# Fitting a nanobody to a Nocardia ANTAR domain-containing protein

How do you cover a greasy helical surface without stranding the polar groups around it? This site on an ANTAR domain-containing protein from Nocardia sets leucines, an alanine and a tyrosine beside histidines, arginines and acidic residues. A binder has to bury the former while leaving the latter with partners or water.

Target sequence: MATPEPLNHKTFVQADGMLAEFMCQVRLLDLTVERARELLYIHRHHHPDECTVHLEAAYLLLIEDGD

Starting nanobody (VHH): QVQLQESGGGLVAAGGSLRLSCAASGNISGIVREGWYRQAPGKERELVASIIAGVTTNYADSVKGRFTISRDNAKNTVYLAMASLKPEDTAVYYCAAVQVERDYRYDEVYIKGNYWGQGTQVTVSS

Every structure and outcome here reflects how a prediction model sees the interface, and none is an experimental measurement. Numbering runs sequentially along each chain, without an antibody scheme. Substitutions are always in the nanobody, and each round is compared with the parent, meaning the best design up to that point.

## Round 1

Val55 to Gly, Asn58 to Ser and Asp107 to Glu make the nanobody less likely to bind, by the model. In the parent, CDR2's Val55 has no consistent partner and Asn58 grazes the target's Arg44 and His45, while the backbone of CDR3's Asp107 hydrogen-bonds to target Arg27. The variant cannot be placed reliably, so its contacts offer no explanation.

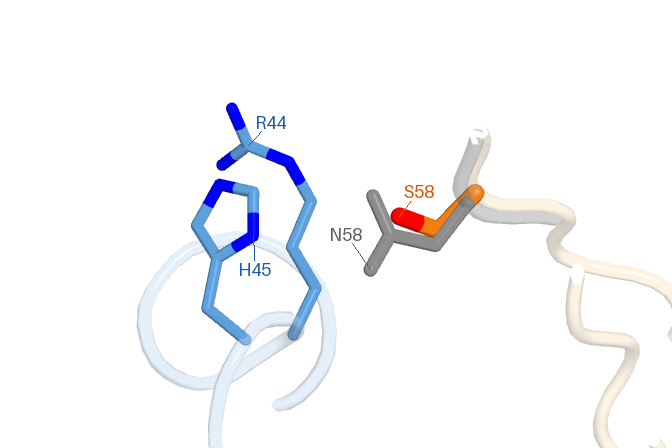
Asn58 to Ser near target Arg44 and His45, overlaid on the parent's pose, with the old side chain gray, the new one orange and target residues blue. The close-ups each come from a single predicted structure, whose polar contacts are dashed; the text counts only contacts that most of the models share.

## Round 2

With Ile52 to Tyr, Asp107 to Trp and Ile111 to His, predicted binding becomes less likely. Ile52 lies against the target's Leu40 and His54, and Ile111 against its Pro48 and Asp49. Rings may fit poorly where these aliphatic side chains sit, but the pose is uncertain and position 107 changes too.

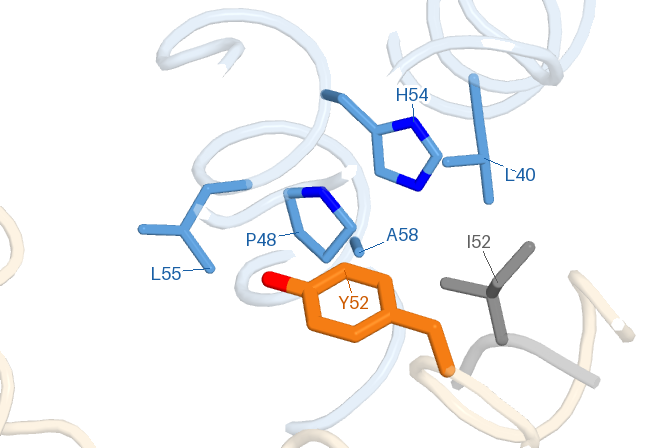
Ile52 to Tyr among target Leu40, Pro48, His54, Leu55 and Ala58.

## Round 3

Arg33 to Tyr, Tyr106 to Asn and Asp107 to Val give a design the model finds less likely to bind. Arg33 in CDR1 hydrogen-bonds to the target's His47 and leans on Pro48, while residues 106 and 107 hold target Arg27 through their backbones. Side chains can disturb such bonds by reshaping a loop, though no dependable pose emerges to show it.

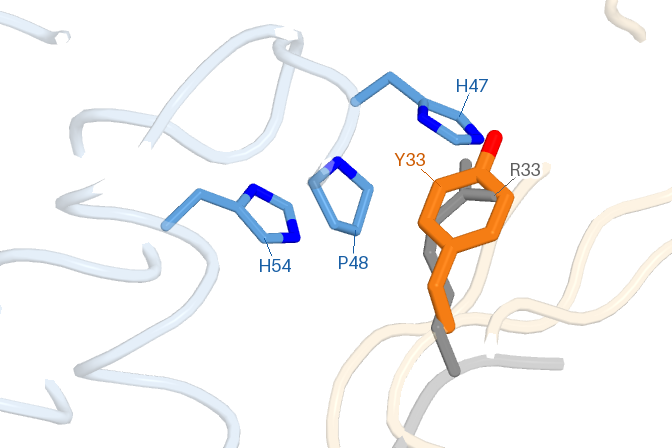
Arg33 to Tyr with target His47, Pro48 and His54.

## Round 4

Gly30 to Phe, Asn58 to Lys, Glu108 to Tyr and Val109 to Met lower the modelled likelihood of binding. The parent's Gly30 skims target Leu62, Glu108 rests against target Arg27, and Val109 covers target Leu55 and Tyr59. Added bulk or a lysine near the target's Arg44 could be responsible, but the model settles on no placement.

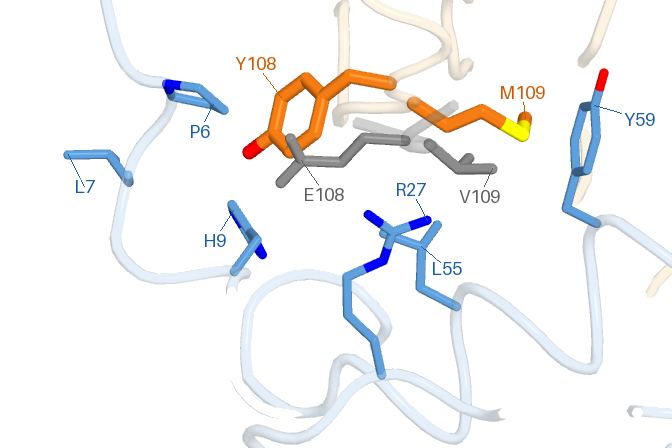
Glu108 to Tyr and Val109 to Met overlaid on the parent's pose, with target Pro6, Leu7, His9, Arg27, Leu55 and Tyr59.

## Round 5

After Ala53 to Lys, Val55 to Ile, Thr56 to Val and Val98 to Leu, the model considers binding less likely. Ala53, Thr56 and Val98 touch the target's Leu61, Leu40 and Pro48, respectively. A long, charged lysine seems an awkward replacement for a methyl group against leucine, although that is only a guess without a trustworthy pose.

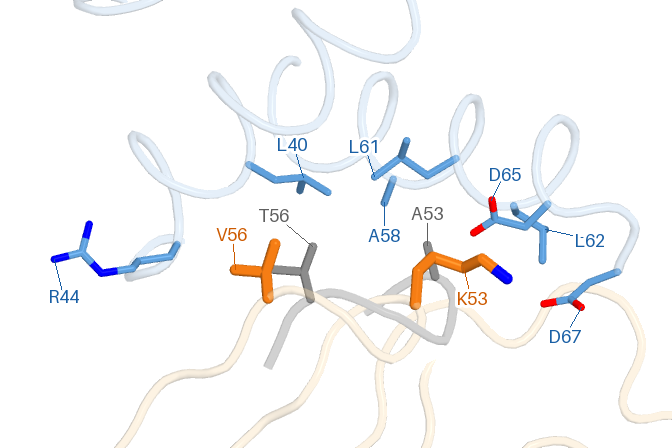
Ala53 to Lys and Thr56 to Val with target Leu40, Arg44, Ala58, Leu61, Leu62, Asp65 and Asp67.

## Round 6

Val109 to Pro, alone, leaves the design less likely to bind in the prediction. Valine sits on the target's Leu55 and Tyr59, and the proline variant has no reliable placement. Proline is also nonpolar, but it restricts the backbone and removes an amide hydrogen, which this parent may accommodate poorly.

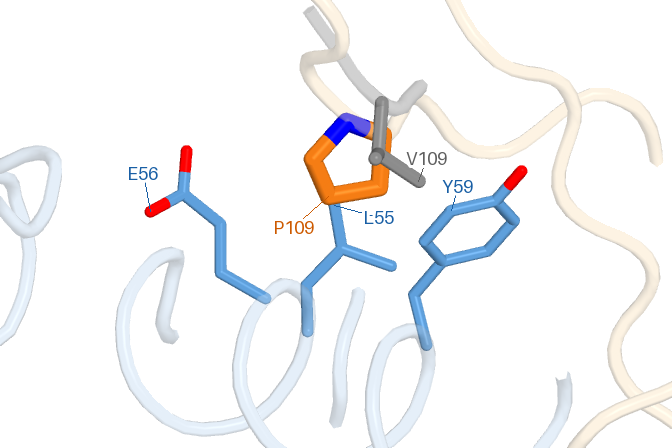
Val109 to Pro overlaid on the parent's pose, with target Leu55, Glu56 and Tyr59.

## Round 7

Ile31 to Val, Arg33 to Met, Glu108 to Trp and Ile111 to Leu also make binding less likely, by the model. Ile31 only brushes target Leu62. Methionine cannot reproduce Arg33's hydrogen bond to target His47, and tryptophan removes a negative charge beside target Arg27. Either could matter, but the pose is too uncertain to tell.

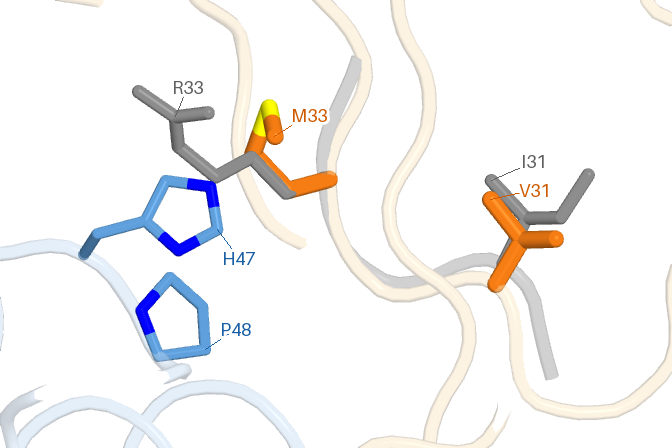
Arg33 to Met and Ile31 to Val overlaid on the parent's pose, with target His47 and Pro48.

## Round 8

Gly30 to Asn, Arg33 to Asn and Arg105 to Tyr produce a nanobody that the model rates more likely to bind. Asn30 makes fuller contact with target Leu62 than glycine does. Asn33 keeps the contact with target Pro48 but trades the hydrogen bond to His47 for one to His54. Position 105 has no regular partner before or after.

Elsewhere, Ile52 and Asn58 settle against the target's Arg44, with Asn58 bonding to its backbone, while Tyr106 loses its bond to target Arg27. A shorter polar residue at 33 may let the surfaces seat differently, but the gain belongs to the whole set. All three substitutions carry forward.

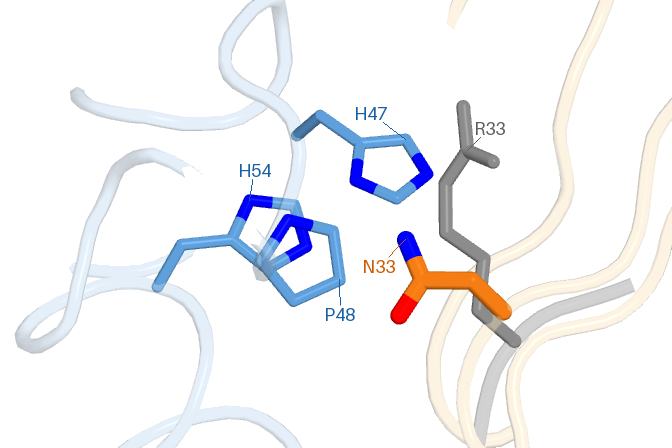
Arg33 to Asn with target His47, Pro48 and His54.

## Round 9

Against the new parent, Ile31 to Val, Asp107 to Gln and Ile111 to Thr are much less likely to yield a binder, by the model. Threonine offers less nonpolar surface for the target's Pro48, and glutamine removes a charge near its Arg27. These remain possibilities, since no convincing pose is found.

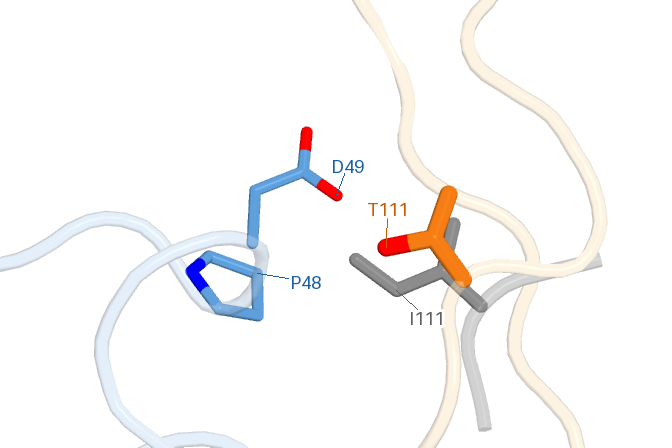
Ile111 to Thr overlaid on the parent's pose, with target Pro48 and Asp49.

## Round 10

Ile31 to Val, Asn58 to Val and Val109 to Ser sharply reduce the predicted likelihood of binding. Valine lacks the amide available to Asn58 for bonding to the backbone of target Arg44. Serine puts a hydroxyl where Val109 covers target Leu55 and Tyr59. Both look costly, although the variant's placement is unresolved.

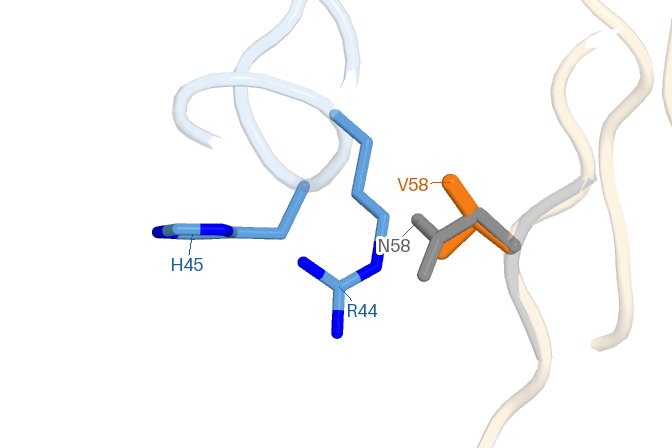
Asn58 to Val overlaid on the parent's pose, with target Arg44 and His45.

## Round 11

The model finds binding far less likely with Asp103 to Leu, Tyr106 to Leu, Asp107 to Phe and Asn114 to Gly. In this parent, Asp103 has no stable contact, Tyr106 grazes target Arg27, and Asn114 hydrogen-bonds to target Asp49. Stripping so many polar groups from CDR3 may change its shape, but there is no firm pose to inspect.

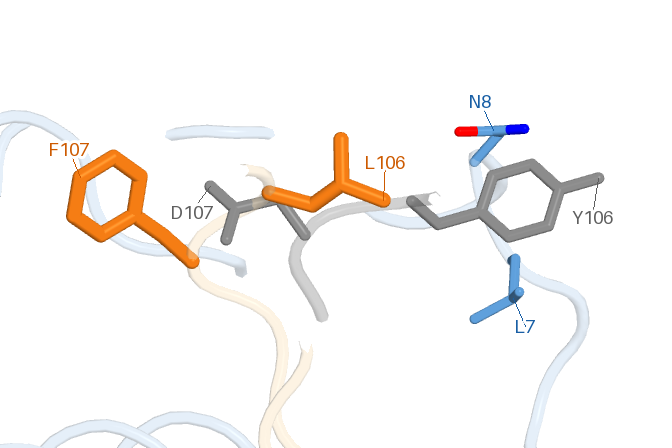
Asp107 to Phe and Tyr106 to Leu overlaid on the parent's pose, with target Leu7 and Asn8.

## Round 12

Asn58 to Glu, Val98 to Asn, Arg102 to Ile and Asp107 to Tyr leave the design much less likely to bind, by the model. Glutamate's side chain cannot donate a hydrogen bond to the backbone of target Arg44, and asparagine is a polar substitute for valine against target Pro48. Arg102, which lies along target Tyr59, is shortened too. With the pose uncertain, no single cause stands out.

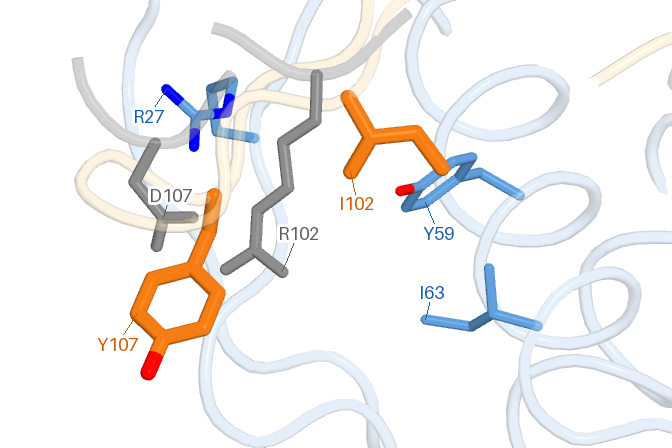
Asp107 to Tyr and Arg102 to Ile overlaid on the parent's pose, with target Arg27, Tyr59 and Ile63.

## Round 13

Val32 to Met, on its own, makes predicted binding more likely. Valine reaches the target's Ala58 and Leu62. Methionine keeps those and extends to Pro48, Leu55 and Tyr59, suggesting that its long, flexible side chain fills nonpolar space that valine leaves open.

Ala53 also gains target Leu62, and Tyr106 gains target Pro6. In exchange, Asn58 stops lying against target Arg44, Val100 leaves target Leu55, and Asn114 loses its bond to target Asp49. Met32 carries forward.

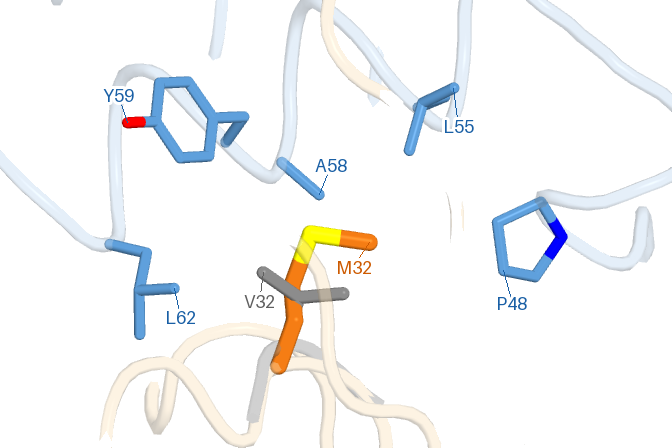
Val32 to Met among target Pro48, Leu55, Ala58, Tyr59 and Leu62.

## Round 14

Glu108 to Ser leaves the design about as likely to bind as before, by the model. The parent's glutamate forms a salt bridge with target Arg27, whereas serine touches target Leu7. Asn58 regains its close contact with target Arg44, and Val109 picks up target Glu56. Either the salt bridge contributes little or these contacts offset it. The parent is unchanged.

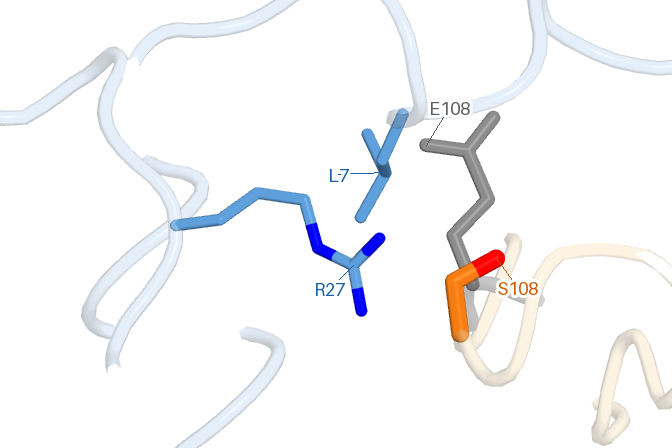
Glu108 to Ser with target Leu7 and Arg27.

## Round 15

Ile31 to Met, Met32 to Leu, Thr56 to Trp and Ile111 to Trp make modelled binding far less likely. Branched leucine may not span Met32's patch. The tryptophans may crowd the target's Leu40 and Arg44 beside position 56, and its Pro48 and Asp49 beside position 111. The model offers no credible placement to separate these ideas.

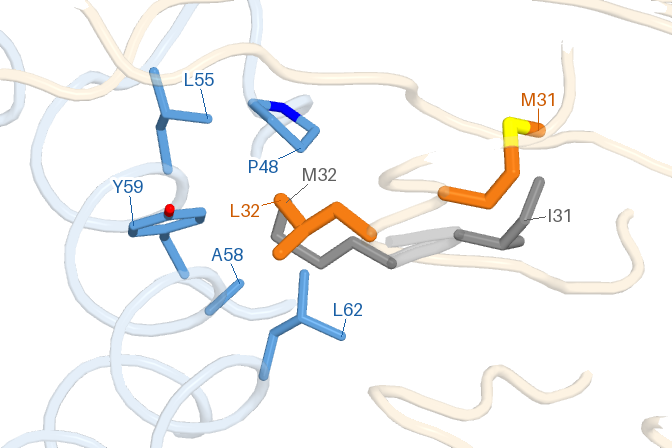
Met32 to Leu and Ile31 to Met with target Pro48, Leu55, Ala58, Tyr59 and Leu62.

## Round 16

Met32 to Val, Asn33 to Arg and Tyr105 to Arg restore three starting residues, and the design is much less likely to bind, by the model. Val32 reaches only target Ala58 and Leu62, Arg33 bonds to target His47 instead of His54, and residue 105 still has no partner.

Val100 recovers target Leu55, but Asn30 loses target Leu62 and Ile52 loses target Arg44. Asn30's contact therefore seems to depend on the other substitutions.

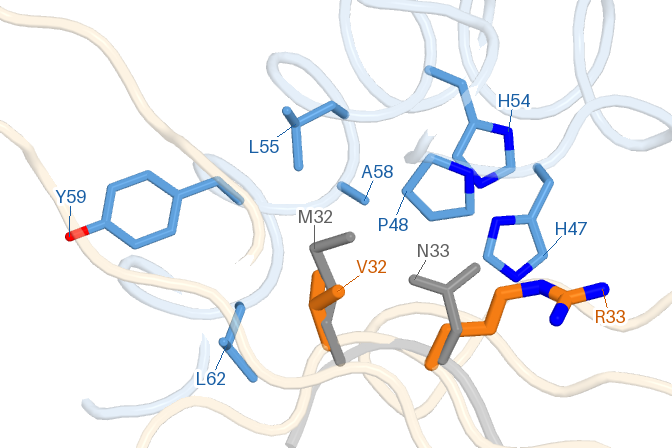
Met32 to Val and Asn33 to Arg with target His47, Pro48, His54, Leu55, Ala58, Tyr59 and Leu62.

## Round 17

With Ile31 to Leu, Ile52 to Met and Tyr105 to Gln, the model judges binding less likely. Locally, little changes: Leu31 still skims target Leu62, Met52 keeps target Leu40, Arg44 and His54, and Gln105 has no lasting contact. However, Met32 loses target Tyr59 and Leu62, and Tyr106 loses target Pro6. Conservative substitutions can apparently loosen packing elsewhere.

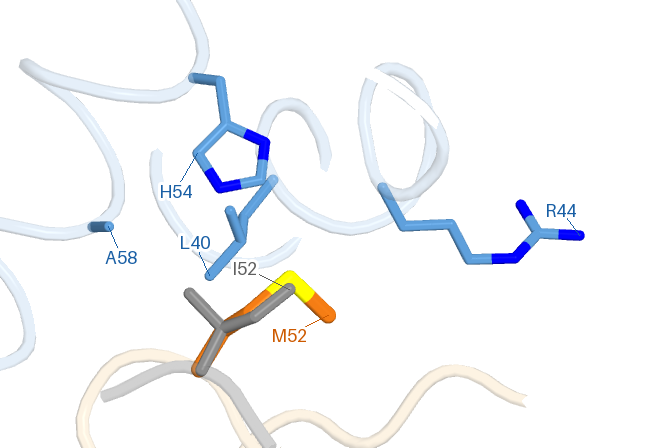
Ile52 to Met with target Leu40, Arg44, His54 and Ala58.

## Round 18

Asn30 to Leu, Ala53 to His, Val100 to Ile and Glu108 to Asp give a design far less likely to bind in the prediction. Asn30, Val100 and Glu108 meet the target's Leu62, Tyr59 and Arg27, respectively, and Ala53 nestles against its Leu61 and Leu62. Histidine may be too large there, echoing the lysine of round 5, but neither change is isolated or gives a reliable pose.

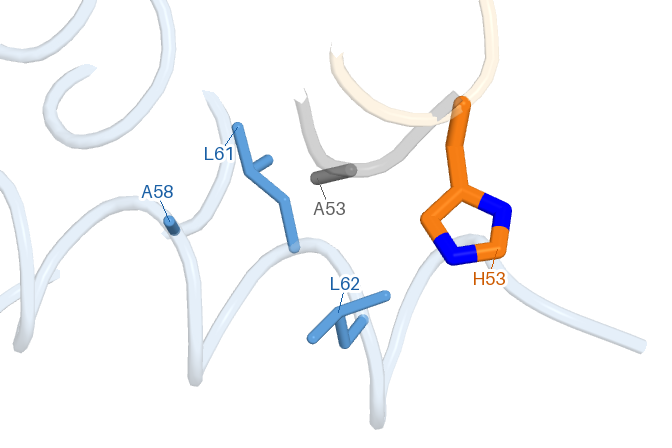
Ala53 to His with target Ala58, Leu61 and Leu62.

## Round 19

Thr56 to Ile, Val98 to Ile, Glu108 to Ser and Val109 to Pro make the nanobody more likely to bind, by the model. Ile56 presents a fully nonpolar side chain to the same target residues, Leu40 and Arg44. Ile98 keeps target Pro48 and adds His47. Ser108 gives up the salt bridge and only grazes target Arg27, while Pro109 touches target Glu56 as well as Leu55 and Tyr59.

Serine alone is neutral in round 14, and proline alone is unfavorable in round 6, so proline's effect may depend on its surroundings, or the other changes may outweigh it. All four carry forward.

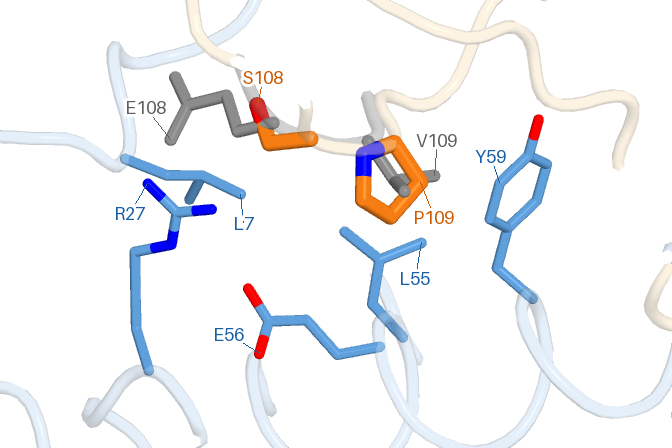
Val109 to Pro and Glu108 to Ser with target Leu7, Arg27, Leu55, Glu56 and Tyr59.

## What this target asks of a binder

The round 19 design is the best overall. By the model it is far more likely to bind than the starting nanobody, with moderate confidence in the interface.

Final sequence: QVQLQESGGGLVAAGGSLRLSCAASGNISNIMNEGWYRQAPGKERELVASIIAGVITNYADSVKGRFTISRDNAKNTVYLAMASLKPEDTAVYYCAAIQVERDYYYDSPYIKGNYWGQGTQVTVSS

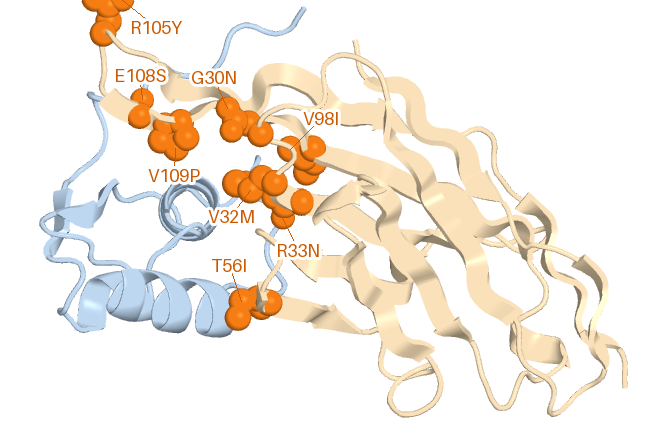
The final complex, with the target pale blue, the nanobody pale orange and side chains that differ from the start shown as orange spheres.

The predictions favor a long, flexible nonpolar residue at nanobody position 32. Methionine there spans the target's Pro48, Leu55, Ala58, Tyr59 and Leu62, and is the only improvement isolated to one substitution. Around it, they favor modestly sized nonpolar side chains: Ile52 and Ile56 over target Leu40 and Arg44, Ala53 against target Leu61 and Leu62, Ile98 and Ile111 around target Pro48, and Val100 and Pro109 on target Tyr59.

For polar contacts, the favored design uses short amides, with Asn33 bonding to target His54 and Asn58 to target His45 and the Arg44 backbone, while Asn30 rests on target Leu62. Asp107 holds target Arg27 through its backbone, and the salt bridge from position 108 appears dispensable.

The predictions discourage bulky residues at 52, 53, 56 and 111, and replacing Asn58 or Asp107, though all of that evidence comes from combined substitutions. They also caution against assuming that Pro109 will transfer to a different parent.